# Changes to a minibinder against an SsgA family regulator

The target was the SsgA family sporulation/cell division regulator from Streptomyces flaveolus.

Target sequence: MAEDQVNACTDGVSRPQVDPLRLRARWLVRPSSPVPVYVTFQFDQVRPFIVATTFEPDERSPVTWHISRELLHDGLVERSGSGDVHLWPWWTGASWVLCIRLCQQRETALFEVDLEAVEHWLSGTYDVVPAAEELKGIDWEALVAHLLG

Starting binder sequence: NKSVKELTLEDFVEQNFEEFRKILISLLKKVEEENKKEEDEEEKKWRFEEAMSKFKAIAFEKFNKFLKSN

Structure prediction before any mutation:
């Protein structure tokens, strides 16, 4: 009859999580006339290989790209990507930015975001799920049994 | 407006079922052959664990390469 209040007194210990990062990005429609847009990076520790990256242009519906976490990490230090997503760091003369080039169906979009903000946020995702632990959430016994079935 | 797919490593393995099944069977057959003359149960267990570790590493590398090619 009174068991529920003991469990409800959990010590307030919460599992670490990574809050979304929302940044103003520069959408380089033309080099001389960049357009400010919002970009939001989201990390779900259940799916640690991917960063959900949502672009919010003023007059269009938001568009979400699922970008490899490792690709994003590599792009902070060098040109990276061989498919629809290309990333590289760039010195603007005043600050470092991360360039994000997205290609789909002959359309190309280029964005610049603050590199240090993305680097800091991404480091937080690796604090929650380190690279060495990306495989720990997988039920390998179930997967192996299915393959041998 | 773009349709997006959520993909886990398990989904990727399922999409490539026969390839991963072949890899796994090859690793386990090698363990079975090596264990035919082995009487030490801890050594048999270790060889099996090593094969599973190799399988996991292969699956991780292939999945990561796939994600980076998108």
């Amino acid at each position: 009859m009174a068991e529920d209040q003991v469990n409800a007194c959990t010590d307030g210990v919460s599992r670490p999580q990574v809050d979304p990062l929302r940044l103003r990005a520069r959408w380089l429609v033309r080099p001389s006339s960049p357009v400010p847009v919002y970009v939001t990076f989201q990390f779900d520790q259940v799916r640690p290989f991917i960063v959900a990256t949502t672009f919010e242009p003023d007059e269009r519906s938001p568009v979400t790209w699922h970008i490899s976490r490792e690709l994003l990490h590599d792009g902070l230090v060098e040109r990276s990507g061989s498919g629809d997503v290309h990333l590289w760091p760039w010195w603007t003369g005043a600050s470092w930015v991360l360039c994000i080039r997205l290609c789909q169906q002959r359309e190309t979009a280029l964005f610049e975001v603050d590199l240090e903000a993305v680097e800091h946020w991404l480091s937080g995702t690796y604090d929650v799920v380190p690279a060495a632990e990306e495989l720990k959430g997988i039920d390998w016994e179930a997967l192996v049994a299915h393959l041998l079935g | 407006n773009k349709s997006v797919k959520e993909l886990t490593l398990e989904d990727f393995v399922e999409q490539n079922f026969e390839e991963f099944r072949k890899i796994l069977i090859s690793l386990l057959k090698k363990v079975e052959e090596e264990n035919k003359k082995e009487e030490d149960e801890e050594e048999k267990k270790w060889r099996f664990e090593e094969a599973m570790s190799k399988f996991k590493a292969i699956a991780f590398e292939k999945f990561n390469k796939f994600l980076k090619s998108n």

None of these binders was made or tested; their structures and binding outcomes were all computed.

1. The first trial changed the starting binder from R to V at position 21 and K to L at position 56. What this produced was much weaker predicted binding. In the parent, R21 hydrogen-bonded to the backbone of target L147 and L148, and K56 lay against target W140. Valine's side chain cannot make those bonds, a plausible cost, but the variant could not be placed reliably and neither change was tried alone. The starting design remained the parent.

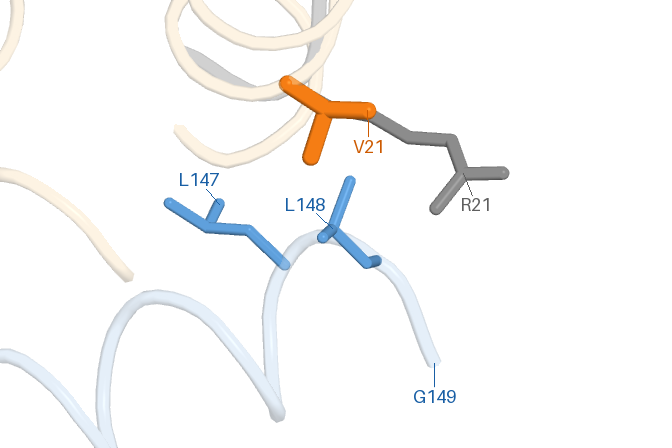
R to V at position 21 near target L147, L148 and G149, with the variant laid onto the parent's pose (old side chain gray, new orange, target residues blue). Only one of the repeated predictions is pictured each time, with dashes for its possible hydrogen bonds; the text counts only contacts that most of the models share.

2. With N to L at position 1, K to S at position 5 and F to L at position 20, engagement with the target was predicted to be impaired. Binder L1 found target V63 and F111, S5 lost a faint contact with target H66, and L20 still met target L147. However, binder positions 9, 10 and 13 in the first helix lost contacts, which may have outweighed the gains. The changes were dropped.

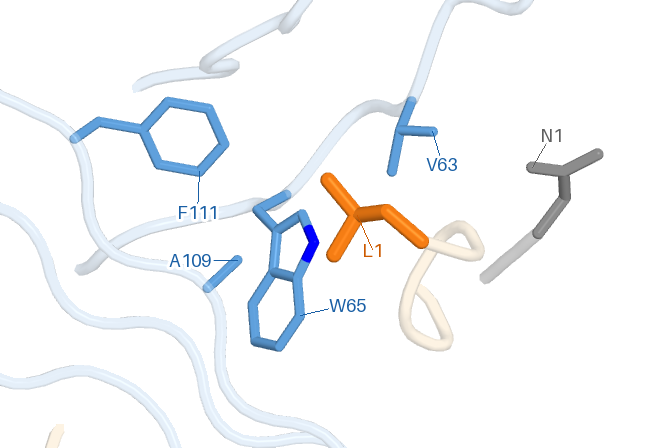
N to L at position 1 near target V63, W65, A109 and F111, with the parent laid onto the new pose.

3. With E to Q at position 14 and F to L at position 55, the modelled association deteriorated sharply, and the parent stayed. Binder Q14 kept the hydrogen bond to target H146. But where F55 had rested on target W140 and L147, leucine only grazed target V144. The missing ring therefore looked the likelier cause, although the lost charge could also have mattered.

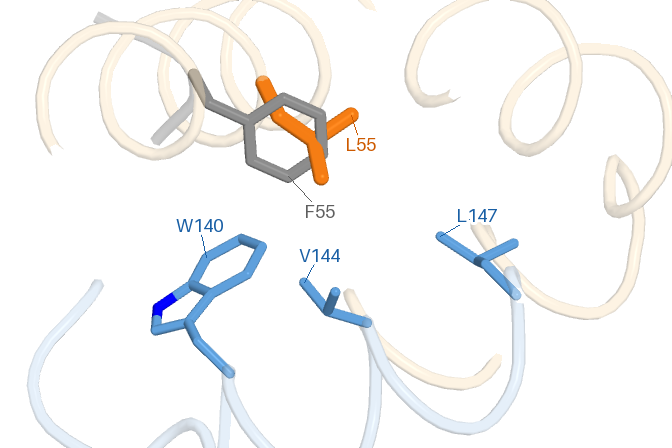
F to L at position 55, with target W140, V144 and L147.

4. Introduced together, K to P at position 2, M to L at position 52 and N to R at position 64 were an improvement for predicted binding. Binder positions 2 and 52 hardly touched the target before or after. At position 64, a hydrogen bond to target E70 became a salt bridge, so pairing opposite charges may have supplied the gain, even as binder F55 left target W140. This variant became the parent.

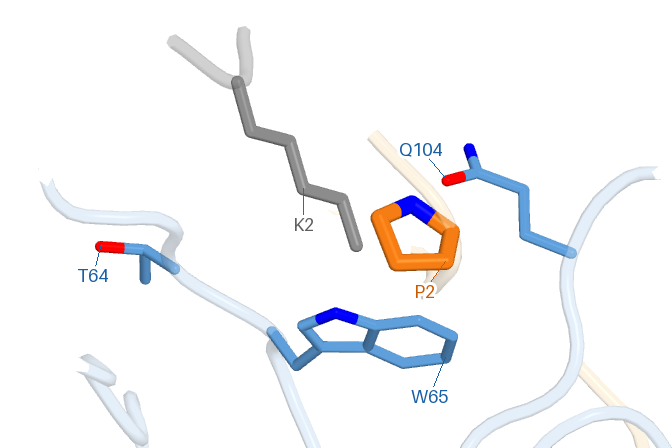
K to P at position 2 near target T64, W65 and Q104, with the earlier binder laid onto the new pose.

5. The variant with F to L at position 17, I to M at position 25 and A to G at position 59 showed greatly reduced computed binding and was discarded. No dependable pose emerged, so the clues came from the parent, where F17 covered target H146 and L147, A59 met target W140, and I25 merely brushed target L148. Smaller side chains at 17 and 59 may have left gaps, and glycine may have loosened the third helix.

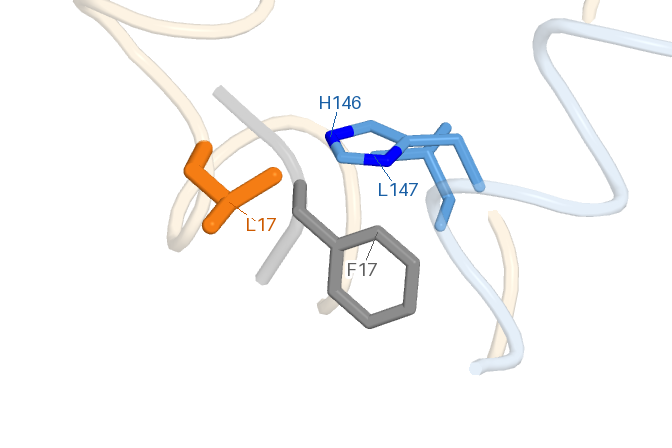
F to L at position 17, with target H146 and L147.

6. Next came F to I at position 55 and K to V at position 56, and their predicted consequence for complex formation was a large loss. Binder V56 still reached target W140, but I55 only skimmed target V144 and L147, whereas F55 had sat against L147. Again the ring seemed important, though two beta-branched residues could also have destabilized the helix. The parent was kept.

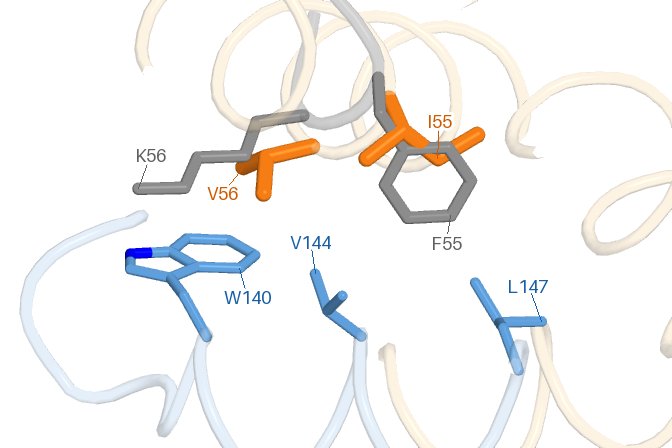
F to I at position 55 and K to V at position 56, with target W140, V144 and L147.

7. What V to A at position 13 and F to L at position 55 produced was far weaker modelled binding, and neither was kept. Binder A13 held target L143 but lost L147, and L55 scarcely reached that same leucine. This repeated the pattern seen on removing F55, suggesting that target L147 needed close cover, although another change accompanied the removal each time.

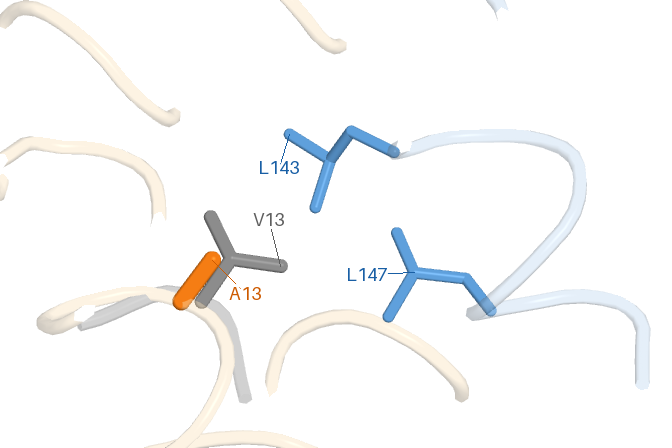
V to A at position 13, with target L143 and L147.

8. When the binder took on L to I at position 9 and A to V at position 59, its predicted engagement was enhanced. Binder I9 kept target I138 and exchanged W140 for F49, while V59 stayed on target W140 with a little more bulk. These modest changes in shape may have fitted the hydrophobic surface more snugly. Both passed into the new parent.

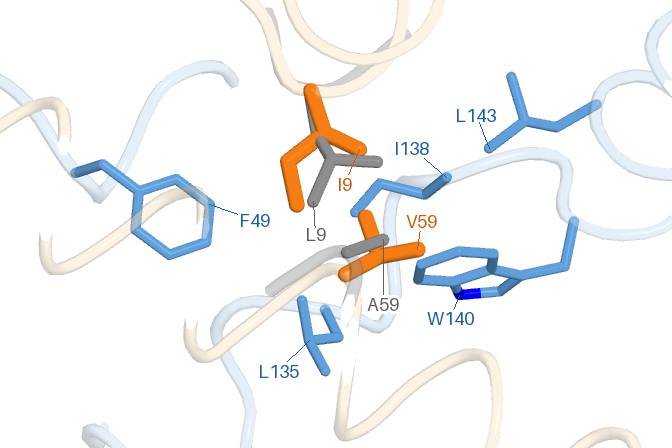
L to I at position 9 and A to V at position 59, with target F49, L135, I138, W140 and L143.

9. With V to F at position 59, F to L at position 60 and L to F at position 67, the computed association deteriorated greatly. Binder F59 added target L143 to its contact with W140, while positions 60 and 67 both left target F49, for W140 and S68 respectively. The whole pose shifted, and binder V13 and R21 no longer nestled against target L147. Perhaps the new rings displaced the binder. The parent stayed.

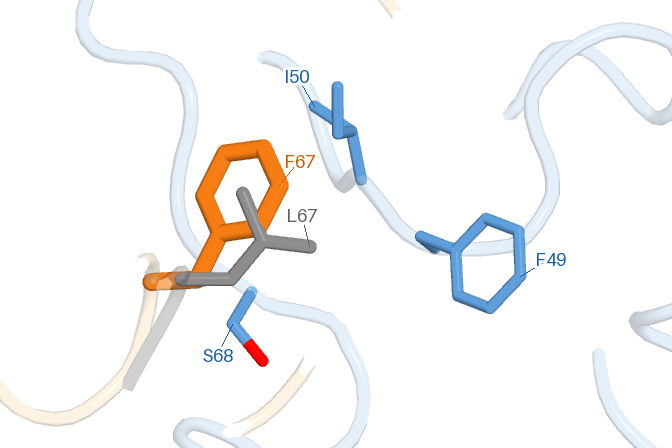
L to F at position 67, with target F49, I50 and S68.

10. Introduced into the parent, K to R at position 56 and F to Y at position 63 were roughly neutral for predicted binding. Binder R56 still lay on target W140, and Y63 on target F49. A long basic side chain and an aromatic ring each apparently did their predecessor's job. With no clear gain, neither was carried forward.

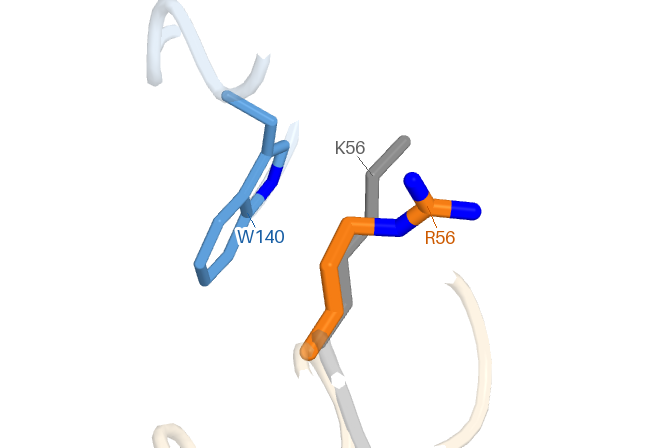
K to R at position 56, with target W140.

11. The variant with E to L at position 10 and V to I at position 13 showed reduced modelled binding and was set aside. Binder E10 had only grazed target I138, D139 and L143, whereas leucine settled onto L143. Binder I13 kept target L143 and L147. Elsewhere, binder F55 regained target W140 and P2 lost target W65. These contacts did not readily explain the decline.

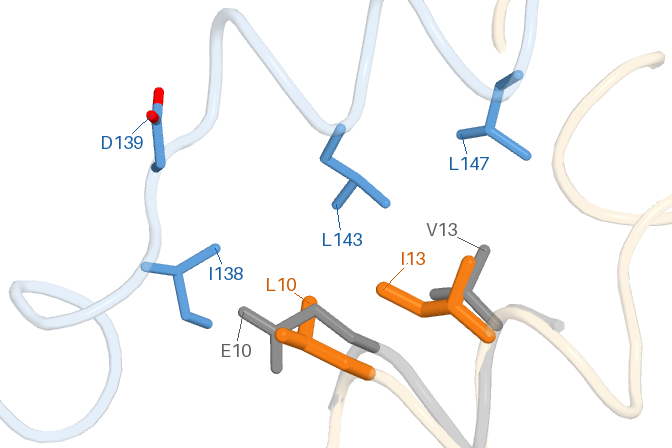
E to L at position 10 and V to I at position 13, with target I138, D139, L143 and L147.

12. For K to Y at position 56, F to L at position 63 and N to V at position 70, the predicted consequence was a large loss of binding. Yet binder Y56 and L63 retained target W140 and F49 respectively, and V70 gained backbone hydrogen bonds with target D84 and V85. Losing the charge at 56 or the ring at 63 may have mattered, but the contacts left the cause open. The parent was unchanged.

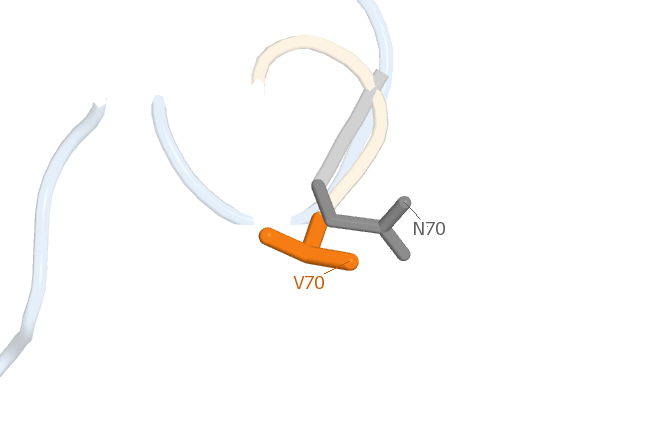
N to V at position 70, with no target residue near enough to be drawn.

13. What E to D at position 6 and R to A at position 64 produced was much weaker expected binding, with no trustworthy pose. In the parent, E6 touched target H66 and formed a salt bridge with target R47, while R64 paired with target E70. Alanine could not keep its bridge, and the shorter aspartate may have struggled to reach its partner. Both changes were dropped.

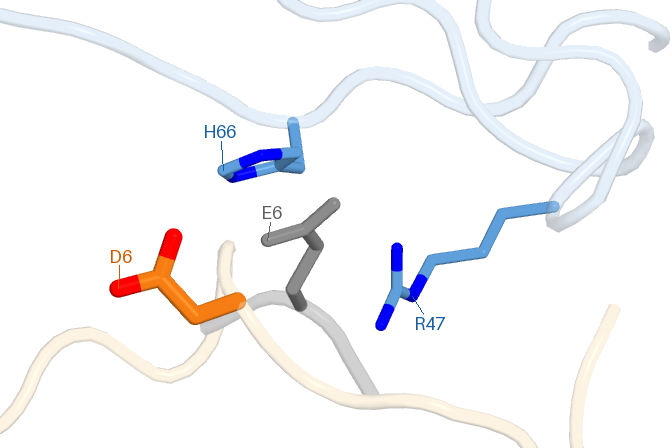
E to D at position 6, with target R47 and H66.

14. When the binder took on L to Q at position 24, L to V at position 52 and L to P at position 67, its predicted engagement was severely impaired. The variant could not be positioned with confidence and was discarded. Binder L24 had lain among target V144, L147 and L148, an unpromising place for a polar amide. L67 had covered target F49 and I50, and proline there probably disturbed the helix. L52 had made only glancing contact.

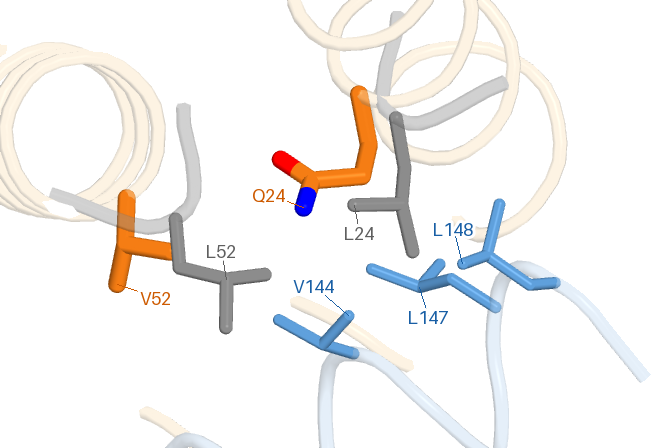
L to Q at position 24 and L to V at position 52, with target V144, L147 and L148.

15. With E to N at position 6 and F to V at position 60, the modelled association improved, giving a new parent. Binder N6 gave up the salt bridge to target R47, which was thus apparently dispensable here. V60 kept target L135 and traded F49 for W140, while binder R64 gained contact with target F49 and a salt bridge to E134. Removing the ring may have made room for the arginine. This also pointed to R64 as the likelier loss in trial 13.

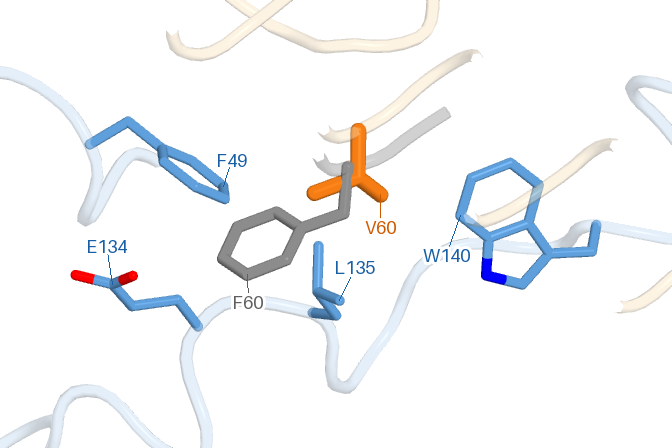
F to V at position 60, with target F49, E134, L135 and W140.

16. Introduced together, E to P at position 10 and K to R at position 56 were about neutral for computed binding and were not kept. Binder P10 rested on target L143, which glutamate had only brushed, and R56 again preserved the contact with target W140. Proline was probably tolerated because it sat near the start of a helix, where it disrupts little backbone hydrogen bonding.

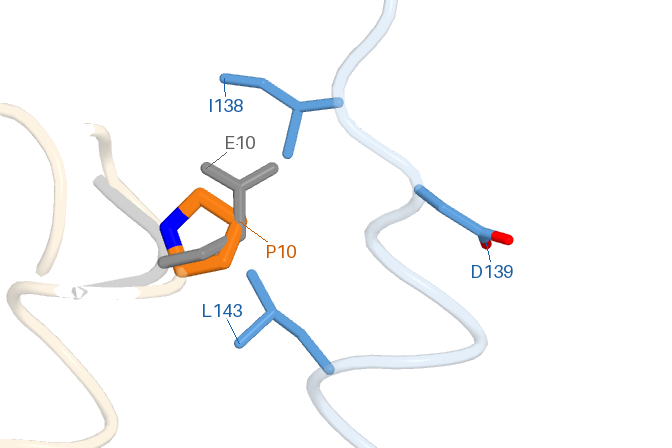
E to P at position 10, with target I138, D139 and L143.

17. The variant with V to F at position 13, F to V at position 17 and L to I at position 67 showed greatly reduced predicted binding, so the parent stood. Binder F13 kept target L143 and L147, but V17 lost target H146, and I67 exchanged target F49 for S68. Binder I9 also left F49, and L24 and L52 left target V144. Redistributing bulk seemed to have spoiled the fit at both patches.

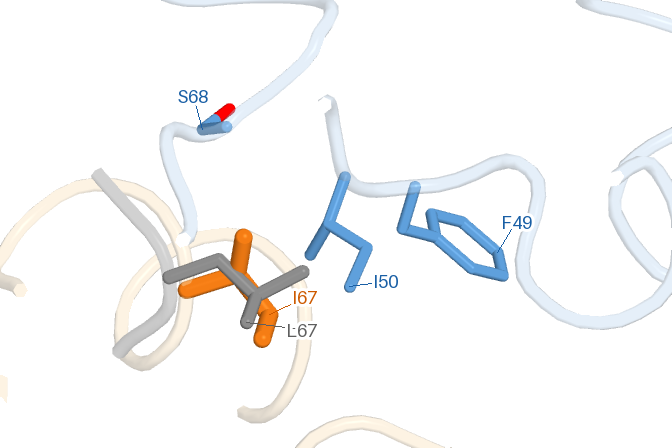
L to I at position 67, with target F49, I50 and S68.

The best design overall came from trial 15 and was predicted to bind far better than the start, with a confidently modelled interface. It carried P2, L52 and R64 from trial 4, I9 and V59 from trial 8, and N6 and V60 from trial 15.

Final binder sequence: NPSVKNLTIEDFVEQNFEEFRKILISLLKKVEEENKKEEDEEEKKWRFEEALSKFKAIVVEKFRKFLKSN

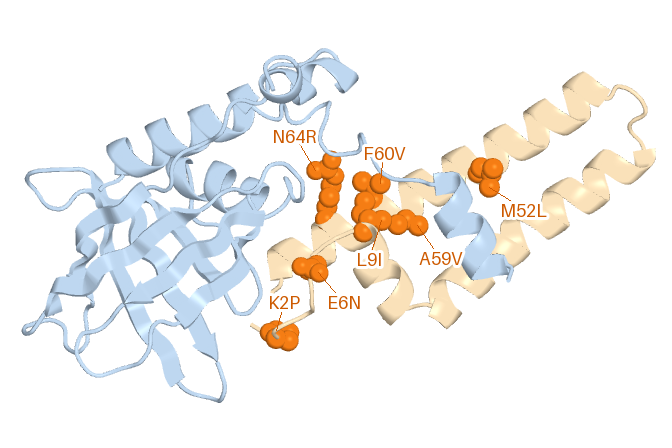
The whole final complex, with the target pale blue, the binder pale orange and side chains that differ from the start as orange spheres.

So what did this target want from a binder? The predictions favored close hydrophobic cover of the target helix from W140 to L148. Binder F17, F20 and F55 supplied rings around target L147, supported by aliphatic V13, L24 and L28, while E14 and R21 added hydrogen bonds. Target W140 was well served by valines at binder positions 59 and 60 and lysine or arginine at 56. Around target F49, the favored binder residues were I9, an aromatic ring at 63 and L67. Beside them, positive R64 and K68 answered the target's acidic E70, D74 and E134.

The predictions disfavored variants that shrank those rings, put phenylalanine at binder positions 13, 59 or 67, removed R21 or R64, made position 24 polar, or placed glycine or proline within the third helix. Because changes always came in groups, each of these preferences remained an inference. Added contacts alone were no guarantee, and predicted binding was best when both hydrophobic patches stayed covered and the neighboring acidic residues were paired.